# Reading a nanobody interface on the transcription-repair-coupling factor C-terminal domain, edit by edit

The target is the C-terminal domain of a transcription-repair-coupling factor from Gammaproteobacteria, and the binder is a nanobody. Residues are numbered sequentially along each chain.

Target sequence: MPDVHTRLIMYKRIANAPSLQALDDIQVEMIDRFGLLPEQAEALIKTTELKLKATPLKIRKINFGAQGGYILFDEQGTIEPLKIVNLIQMQPSHYKLDGQNKLQLLLELPSFSERCQALETLLAQLSR

Starting nanobody: QVQLVESGGGLVQAGGTLKLSCAASGSIASMLSLAWYRQAPGKQRELVASIDYDGSTNYADSVKGRFTISKDNAENTLYLRMNSLKPEDTAVYYCKAFEFKYSKLNDYWGQGTQVTVSS

The two are predicted to dock like this:
Amino acid sequence: MPDVHTRLIMYKRIANAPSLQALDDIQVEMIDRFGLLPEQAEALIKTTELKLKATPLKIRKINFGAQGGYILFDEQGTIEPLKIVNLIQMQPSHYKLDGQNKLQLLLELPSFSERCQALETLLAQLSR
Amino acid sequence: QVQLVESGGGLVQAGGTLKLSCAASGSIASMLSLAWYRQAPGKQRELVASIDYDGSTNYADSVKGRFTISKDNAENTLYLRMNSLKPEDTAVYYCKAFEFKYSKLNDYWGQGTQVTVSS
């Protein structure tokens, strides 16, 4: 394991990665230098990847927990509202409109992996 | 605020036809999507059919080929023509509209109309 200073620098680089390509380059560099990544670094990489995928969709905030969560959209942008409507219409037991810019997820997602998979699937559907 | 009022429900024999109407208190031409849902006793509410602002339609598999969704923007009315009705189609049918206006997404529901299909 690298020293504390080196780990903090690398974690800061991950969290502030400006693009998916930059994040991939950082991940490759860390594996080349240090071997297997700690669980915390892998989680931060995944979280940052999802954040970068959400940014073009004008998503202001994502809040997921074991009992589900919500996505808050920016009022301005190029979001396609019909895709949100279609998602809600096709799966009304999973998604609910709560207020004008908030999409609630009504799923129990107890693990980090389940929450990430659900979010990644949702972001892919909104990106099509 | 838009109010939606369903009508045209009733009792019909299997194999019969009904046409449901949903009258809106405001313009439906600007609605992003309009839809019919149904809820049978003891079951969750389900999408039956939808029609988007560009005229694209979607149907539940159980009603494809039998039901037709349409709208009349001049009359601010959404329709559901139901042919070849089956006892399994017995439910309360609800009209729903999605409005995207002033960068905000709103939805509106009707109070429903009962459809009962006898064997």
């Amino acid at each position: 394991m690298p020293d504390v200073h080196t780990r903090l620098i690398m974690y800061k680089r991950i969290a502030n990665a400006p693009s998916l390509q930059a994040l991939d380059d950082i991940q490759v560099e860390m594996i080349d230098r240090f071997g297997l990544l700690p669980e915390q670094a892998e989680a931060l990489i995944k979280t940052t990847e999802l954040k970068l995928k959400a940014t073009p969709l004008k998503i202001r905030k994502i809040n997921f927990g074991a009992q589900g969560g919500y996505i808050l959209f920016d009022e301005q942008g190029t979001i396609e509202p019909l895709k949100i409507v279609n998602l809600i219409q096709m799966q009304p037991s999973h998604y609910k409109l709560d207020g004008q810019n908030k999409l609630q997820l009504l799923l129990e997602l107890p693990s980090f992996s389940e929450r990430c998979q659900a979010l990644e699937t949702l972001l892919a559907q909104l990106s099509r | 605020q838009v109010q939606l009022v369903e009508s045209g429900g009733g009792l019909v024999q299997a194999g019969g036809t009904l046409k449901l109407s949903c009258a809106a208190s405001g313009s439906i031409a600007s609605m992003l999507s309009l839809a019919w849902y149904r809820q049978a006793p003891g079951k969750q509410r389900e999408l039956v059919a939808s029609i988007d602002y560009d005229g694209s339609t979607n149907y539940a598999d159980s009603v494809k080929g039998r039901f037709t969704i349409s709208k009349d923007n001049a009359e601010n009315t959404l329709y559901l023509r139901m042919n070849s009705l089956k006892p399994e189609d017995t439910a309360v049918y609800y009209c729903k509209a999605f409005e995207f206006k002033y960068s905000k997404l709103n939805d509106y529901w009707g109070q429903g109309t009962q459809v009962t299909v006898s064997s």

Both the structures and the effects on binding described here are computed; nothing has been measured in a laboratory.

## The CDR3 loop

What happens when an aromatic side chain in CDR3 is exchanged for a larger aromatic one? The first candidate changes phenylalanine 100 to tryptophan. In the starting design, Phe100 rests against the target's Pro81 and makes no other steady contact.

The edit is predicted to improve binding, and this candidate becomes the baseline. Trp100 still covers Pro81 and now reaches the target's Glu75 as well. Nearby, the binder's Ser103 also meets Glu75, and its Leu105 meets Phe73. A likely reason is size: tryptophan offers a broader aromatic surface than phenylalanine, enough to span two target residues.

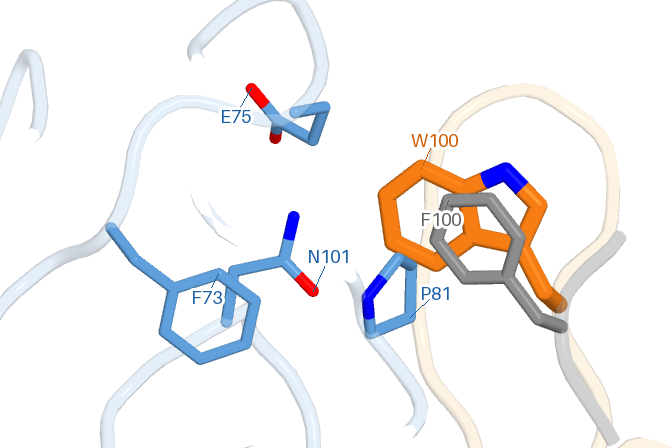
Phenylalanine 100 to tryptophan, near the target's Phe73, Glu75, Pro81 and Asn101; the old side chain is gray, the new one orange and the target blue. In every panel, a dashed line is a polar contact in that particular model; some don't hold up in repeat predictions, and the text doesn't count them.

Further along the same loop, does a shorter polar side chain serve as well as a longer one? This candidate changes asparagine 106 to serine. In the baseline, Asn106 only grazes the target's Leu97.

Predicted binding is essentially unchanged, so the baseline stays as it was. Ser106 forms a hydrogen bond with the target's Gln100, Lys104 comes to rest against Glu75, and the backbone of Leu105 bonds with the backbone of Asn101. These look like gains, yet the prediction does not reward them, and the contacts do not say why.

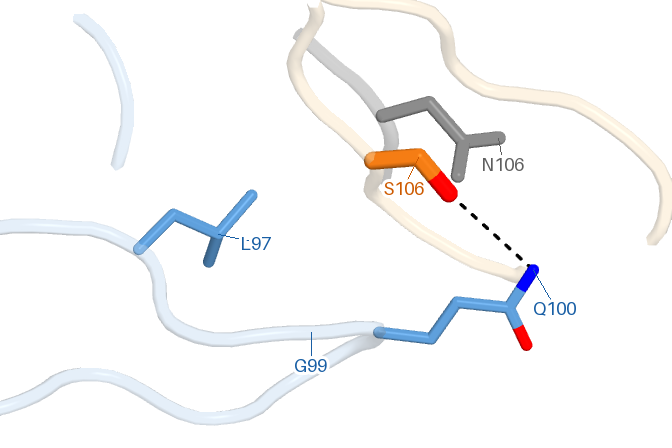
Asparagine 106 to serine, with the target's Leu97, Gly99 and Gln100.

## CDR2 and CDR3 together

Can several large side chains be replaced at once? This candidate carries four edits: tyrosine 53 to valine, phenylalanine 98 to methionine, tryptophan 100 to histidine and leucine 105 to histidine. In the baseline, Tyr53 sits against the target's Leu82. Phe98 covers Val85, Ile88, Gln89 and Leu97, while Trp100 touches Glu75 and Pro81. Leu105 lies among Phe73, Ile84, Val85 and Leu97, and its backbone hydrogen-bonds to Asn101.

The combination is predicted to impair binding severely, and the baseline is kept. The model finds no placement it can trust, so there are no new contacts to interpret. One plausible factor is polarity, since histidine is a poor match for the mostly nonpolar surroundings of Leu105. With four edits together, none can be singled out.

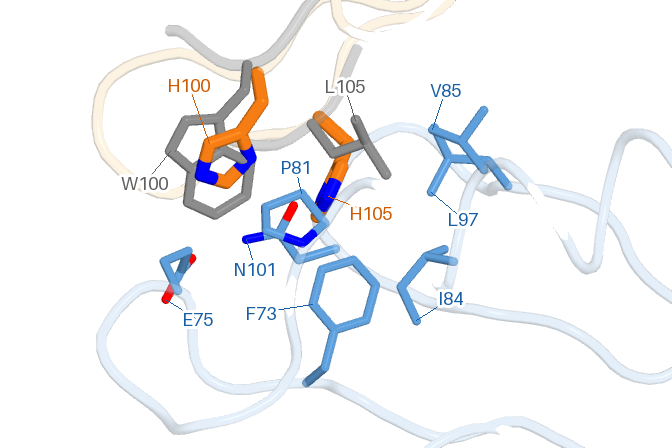
Leucine 105 to histidine and tryptophan 100 to histidine, laid onto the earlier design's pose, with the target's Phe73, Glu75, Pro81, Ile84, Val85, Leu97 and Asn101.

What if the changes mix polar, charged and greasy replacements? Here serine 50 becomes asparagine, tryptophan 100 becomes leucine, serine 103 becomes arginine and aspartate 107 becomes leucine. Ser50 merely skims the target's Gln89. Trp100 holds Glu75 and Pro81, Ser103 touches Glu75 while its backbone hydrogen-bonds to Asn101, and Asp107 lies against Leu97.

This candidate is predicted to bind far more weakly, leaving the baseline in place. Again the model gives no dependable pose. Leucine lacks tryptophan's broad aromatic surface, which may contribute, but the other three edits could matter as much.

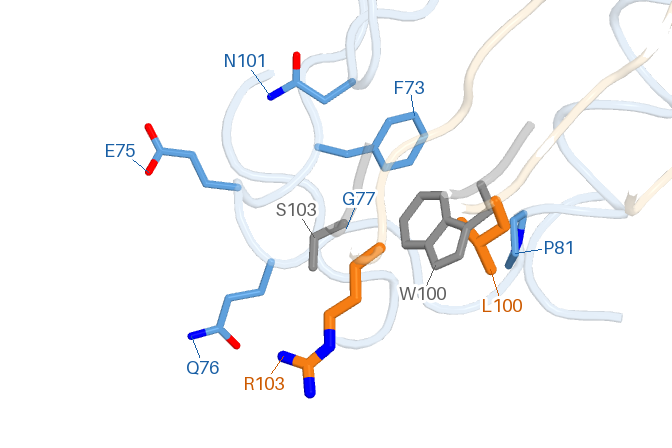
Serine 103 to arginine and tryptophan 100 to leucine, near the target's Phe73, Glu75, Gln76, Gly77, Pro81 and Asn101.

## Two CDR3 positions, one at a time

Does the length of an acidic side chain matter at the end of CDR3? This candidate changes aspartate 107 to glutamate, keeping the negative charge. Asp107 rests against the target's Leu97.

The edit is predicted to be beneficial, and the baseline now carries Glu107 alongside Trp100. Glu107 touches the same Leu97, and in CDR2 the binder's Asp52 now meets Leu82. The contacts explain the gain only in part. Glutamate's longer hydrocarbon portion may simply suit a nonpolar neighbor like Leu97 a little better.

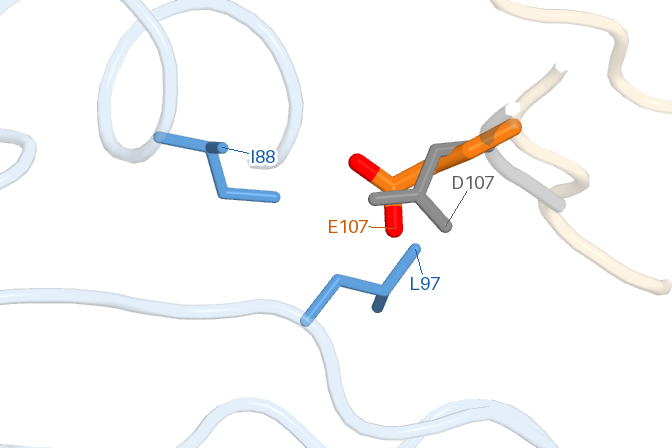
Aspartate 107 to glutamate, with the target's Ile88 and Leu97.

With Glu107 in place, does position 100 still need its tryptophan? This candidate changes tryptophan 100 to phenylalanine, the residue the starting design had there. In the baseline, Trp100 touches the target's Phe73, Glu75 and Pro81.

Predicted binding is greatly reduced, and the baseline stands. Phe100 keeps only Pro81. Ser103 loses both its contact with Glu75 and its backbone hydrogen bond to Asn101, and Leu105 loses Phe73. New contacts do form with the target's Gln100, through Lys104, Asn106 and the backbone of Leu105, but they do not make up for the losses in the prediction. The smaller ring probably covers too little of this surface.

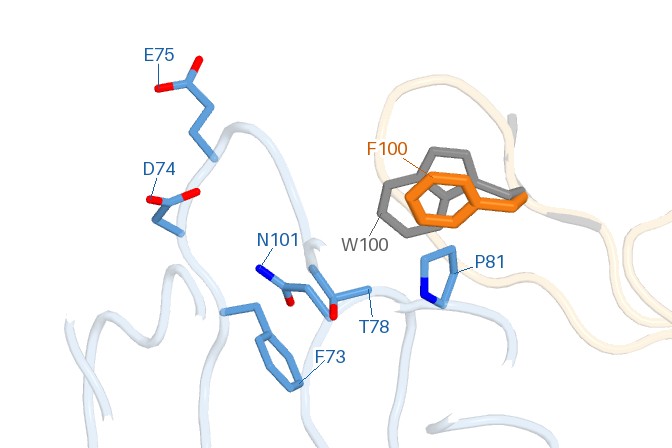
Tryptophan 100 to phenylalanine, with the target's Phe73, Asp74, Glu75, Thr78, Pro81 and Asn101.

## Serine 33, phenylalanine 98 and their surroundings

Would more nonpolar character in the middle of the interface help? This candidate changes serine 33 to leucine, serine 50 to alanine, aspartate 52 to threonine and phenylalanine 98 to methionine. Ser33, in CDR1, hydrogen-bonds to the target's Gln89, which Ser50 just brushes. Asp52 touches Leu82, and Phe98 covers Val85, Ile88 and Gln89.

The set is predicted to be strongly deleterious, so the baseline does not change. The model cannot place this candidate with confidence. Leucine cannot form the side-chain hydrogen bond that serine offers Gln89, a reasonable suspect among four edits that were not tested separately.

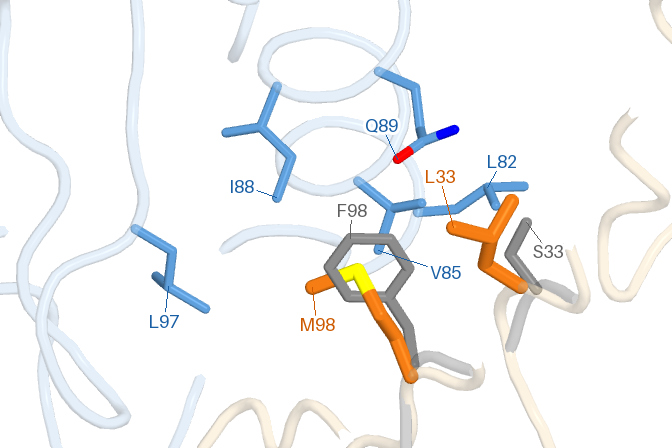
Phenylalanine 98 to methionine and serine 33 to leucine, with the target's Leu82, Val85, Ile88, Gln89 and Leu97.

How about an aromatic residue at 33 and a smaller one at 98? Here serine 33 becomes phenylalanine, lysine 96 becomes methionine, phenylalanine 98 becomes valine and serine 103 becomes leucine. Ser33 and Phe98 have the contacts just described. Lys96 is only marginally in touch with the target's Ile88, and Ser103 meets Glu75 while its backbone hydrogen-bonds to Asn101.

This candidate is predicted to bind much more weakly than the baseline, which is retained. No reliable pose emerges. Valine is much smaller than phenylalanine and has no ring, so it may cover less of the patch around Val85 and Ile88, though the blame cannot be divided.

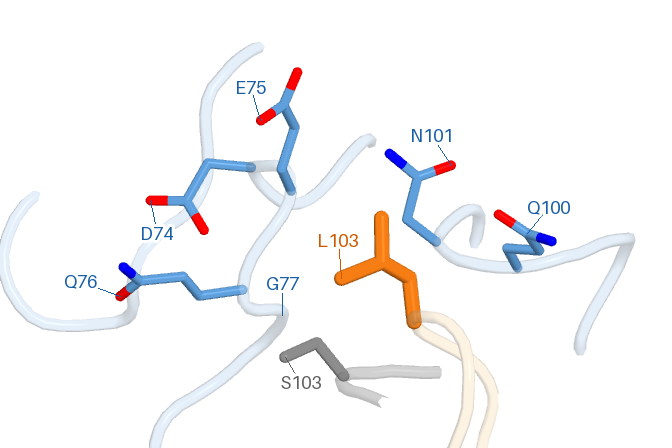
Serine 103 to leucine, near the target's Asp74, Glu75, Gln76, Gly77, Gln100 and Asn101.

## Leucine 105

If a bigger side chain can be useful at 100, is the same true at 105? This candidate makes a single edit, leucine 105 to tryptophan. Leu105 contacts the target's Phe73, Ile84, Val85 and Leu97, and its backbone hydrogen-bonds to Asn101.

The edit is predicted to impair binding badly, and the baseline remains. The model no longer settles on a believable arrangement. Since tryptophan is also nonpolar, bulk is the likelier problem: the space that holds leucine may not admit so large a side chain.

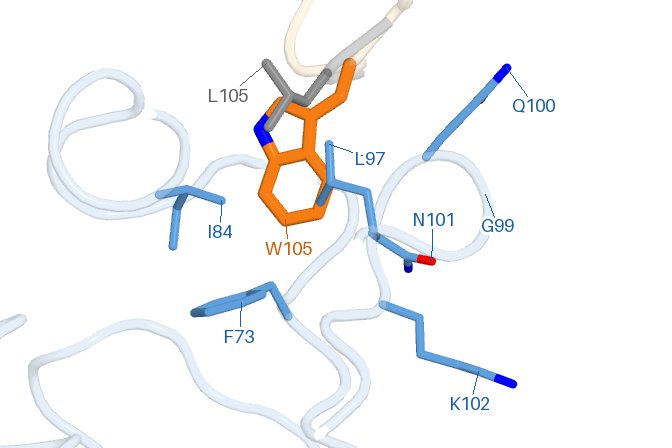
Leucine 105 to tryptophan, with the target's Phe73, Ile84, Leu97, Gly99, Gln100, Asn101 and Lys102.

And if the side chain shrinks instead? This candidate changes leucine 105 to serine, giving up the same set of contacts for something small and polar.

Predicted binding falls steeply here too, and the baseline holds. Once more there is no trustworthy pose. Serine is probably too small and too polar to satisfy the nonpolar residues that surround Leu105.

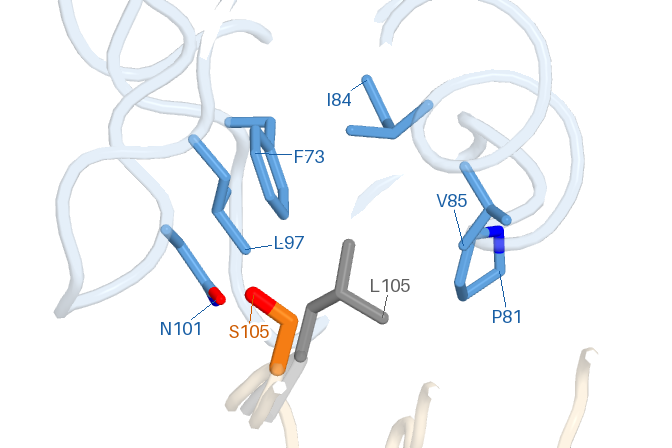
Leucine 105 to serine, laid onto the earlier design's pose, with the target's Phe73, Pro81, Ile84, Val85, Leu97 and Asn101.

## CDR1 with the other loops

Can CDR1 be reshaped while CDR2 and CDR3 are trimmed to glycine? The edits are leucine 32 to isoleucine, serine 33 to leucine, aspartate 54 to glycine and serine 103 to glycine. Leu32 touches the target's Pro81, and Ser33 hydrogen-bonds to Gln89. Asp54 has no steady contact, and Ser103 meets Glu75, with its backbone bonded to Asn101.

The combination is predicted to be highly deleterious, and the baseline is unchanged. This time the contacts can be read. Ile32 reaches Pro81 and Val85, and Leu33 reaches Leu82 and Val85, but Gly103 only skims Gln76 and Gly77. Trp100 loses Glu75, while Leu105 loses Phe73 and its backbone hydrogen bond to Asn101. Lys104 and Asn106 pick up Gln100. The added nonpolar contacts in CDR1 seem not to offset what CDR3 gives up, though which edit causes the shift is unclear.

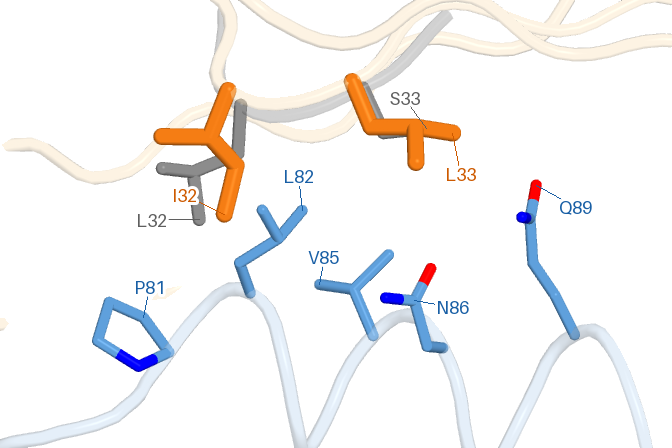
Serine 33 to leucine and leucine 32 to isoleucine, with the target's Pro81, Leu82, Val85, Asn86 and Gln89.

What do larger aromatics in CDR1 and CDR2 do when CDR3 becomes more aliphatic? This candidate changes leucine 32 to phenylalanine, aspartate 52 to phenylalanine, tryptophan 100 to isoleucine and glutamate 107 to leucine. In the baseline these residues touch, in turn, Pro81; Leu82; Phe73, Glu75 and Pro81; and Leu97.

Predicted binding is reduced, and the baseline stays. The modelled nanobody sits elsewhere on the target. Phe32 now meets the target's Ser113, Glu114 and Gln117, Phe52 meets Ser111 and Glu114, and Ile100 meets Gln117 and Thr121. Leu107 has only slight contacts, with His94, Leu107, Glu108 and Leu109 of the target. The exposed greasy side chains find mostly polar partners there, a likely mismatch.

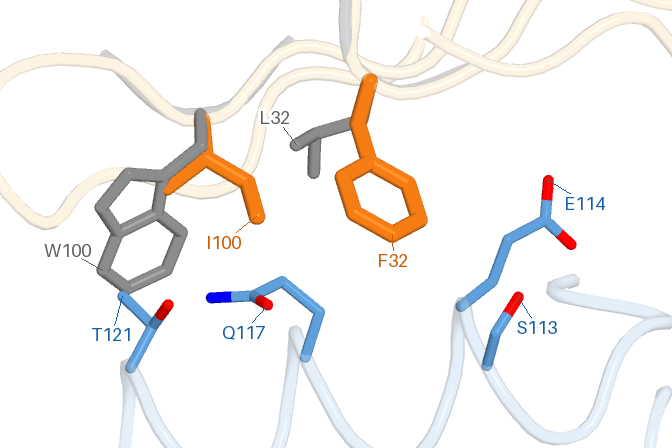
Tryptophan 100 to isoleucine and leucine 32 to phenylalanine, with the old binder laid onto the new pose and the target's Ser113, Glu114, Gln117 and Thr121.

Do the isoleucine and leucine pair in CDR1 fare differently with other partners in CDR3? Here leucine 32 becomes isoleucine, serine 33 becomes leucine, lysine 96 becomes phenylalanine and glutamate 107 becomes proline. The residues being replaced touch Pro81, hydrogen-bond to Gln89, graze Ile88 and rest against Leu97, respectively.

The candidate is predicted to bind far more weakly, so the baseline carries on. No pose is convincing. Losing serine's hydrogen bond to Gln89 may again play a part, but it cannot be separated from the other changes.

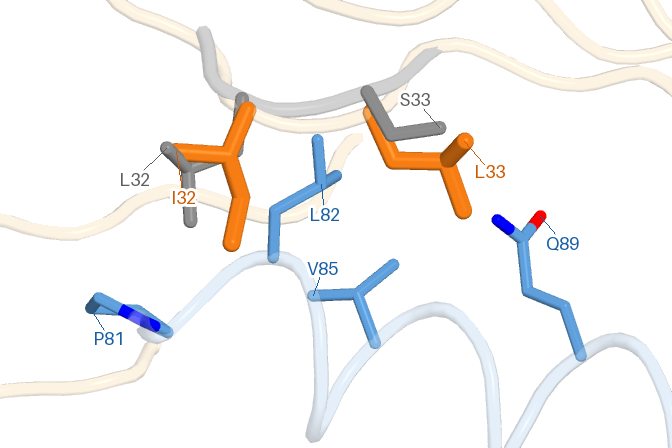
Serine 33 to leucine and leucine 32 to isoleucine, laid onto the earlier design's pose, with the target's Pro81, Leu82, Val85 and Gln89.

What if serine 33 is left alone? This candidate changes leucine 32 to isoleucine, tyrosine 53 to aspartate, serine 103 to glycine and lysine 104 to arginine. Leu32 touches Pro81, Tyr53 is barely in reach of Leu82, Ser103 meets Glu75 with its backbone bonded to Asn101, and Lys104 only brushes Asn101.

The set is predicted to improve binding, and it becomes the baseline. Ile32 contacts Pro81 and Val85, and Arg104 both touches and hydrogen-bonds to the target's Gln100. Gly103 keeps the hydrogen bond to Asn101, which its backbone makes, while Asp53 has no steady contact. Trp100 adds Gly77. Arginine's greater capacity for hydrogen bonding may help, but the four edits share the credit.

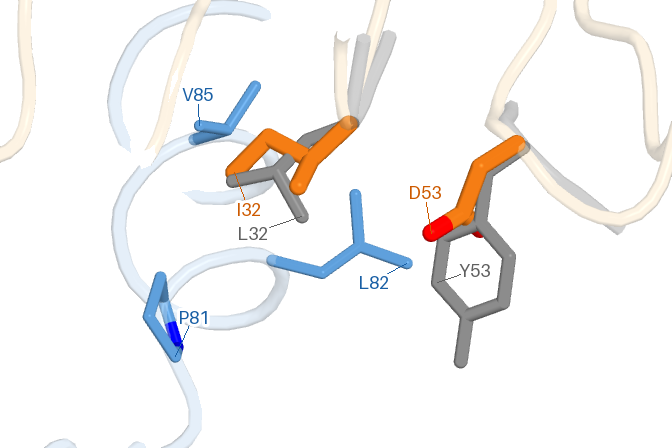
Leucine 32 to isoleucine and tyrosine 53 to aspartate, with the target's Pro81, Leu82 and Val85.

## Behind the contact surface in CDR1 and CDR2

Do conservative swaps matter where most of the residues never touch the target? The edits are isoleucine 28 to valine, leucine 34 to methionine, aspartate 52 to threonine and aspartate 54 to glutamate. Only Asp52 has a steady contact, with Leu82.

The group is predicted to be deleterious, and the baseline is kept. Thr52 still touches Leu82, and the other three remain out of contact. Yet Ser33 loses its hydrogen bond to Gln89, and Trp100 loses Gly77. Small changes in side-chain size may have shifted neighboring residues, but the contacts do not show which edit is responsible.

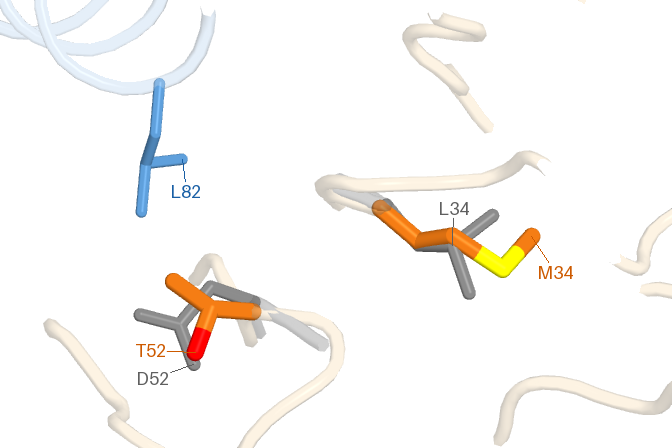
Aspartate 52 to threonine and leucine 34 to methionine, with the target's Leu82.

## The best design and what this target wants

The best design overall is therefore the candidate with Ile32, Asp53, Gly103 and Arg104, built on Trp100 and Glu107. It is predicted to bind far more tightly than the starting nanobody.

Final nanobody: QVQLVESGGGLVQAGGTLKLSCAASGSIASMISLAWYRQAPGKQRELVASIDDDGSTNYADSVKGRFTISKDNAENTLYLRMNSLKPEDTAVYYCKAFEWKYGRLNEYWGQGTQVTVSS

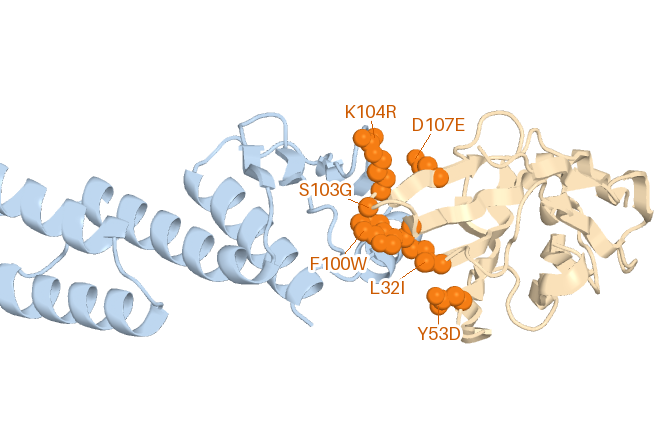
The whole final complex, with the target pale blue, the binder pale orange and the side chains that differ from the start shown as orange spheres.

The predictions favor a CDR3 that does most of the work. Position 100 wants tryptophan, against the target's Phe73, Glu75, Gly77 and Pro81. Phenylalanine is weaker there in both direct comparisons, and histidine, leucine and isoleucine appear only in groups that lose. Position 105 wants leucine: tryptophan and serine each fail alone, which points to a nonpolar side chain of moderate size.

Other lessons are less certain. Keeping Phe98 over Val85, Ile88 and Gln89 looks sensible, since methionine and valine occur only in losing groups. The same holds for Ser33 and its hydrogen bond to Gln89, as leucine and phenylalanine never succeed there, though neither was tried alone. At 107, glutamate beats aspartate directly, while leucine and proline appear only in losing groups.

Isoleucine 32, glycine 103 and arginine 104 belong to the best design, but their separate effects are unknown, and the first two also occur in candidates that lose. At 106, asparagine and serine are about equal. What the predictions advise against is polar or oversized replacements at 105, a smaller side chain at 100, and broad sets of changes that disturb several anchoring residues at once.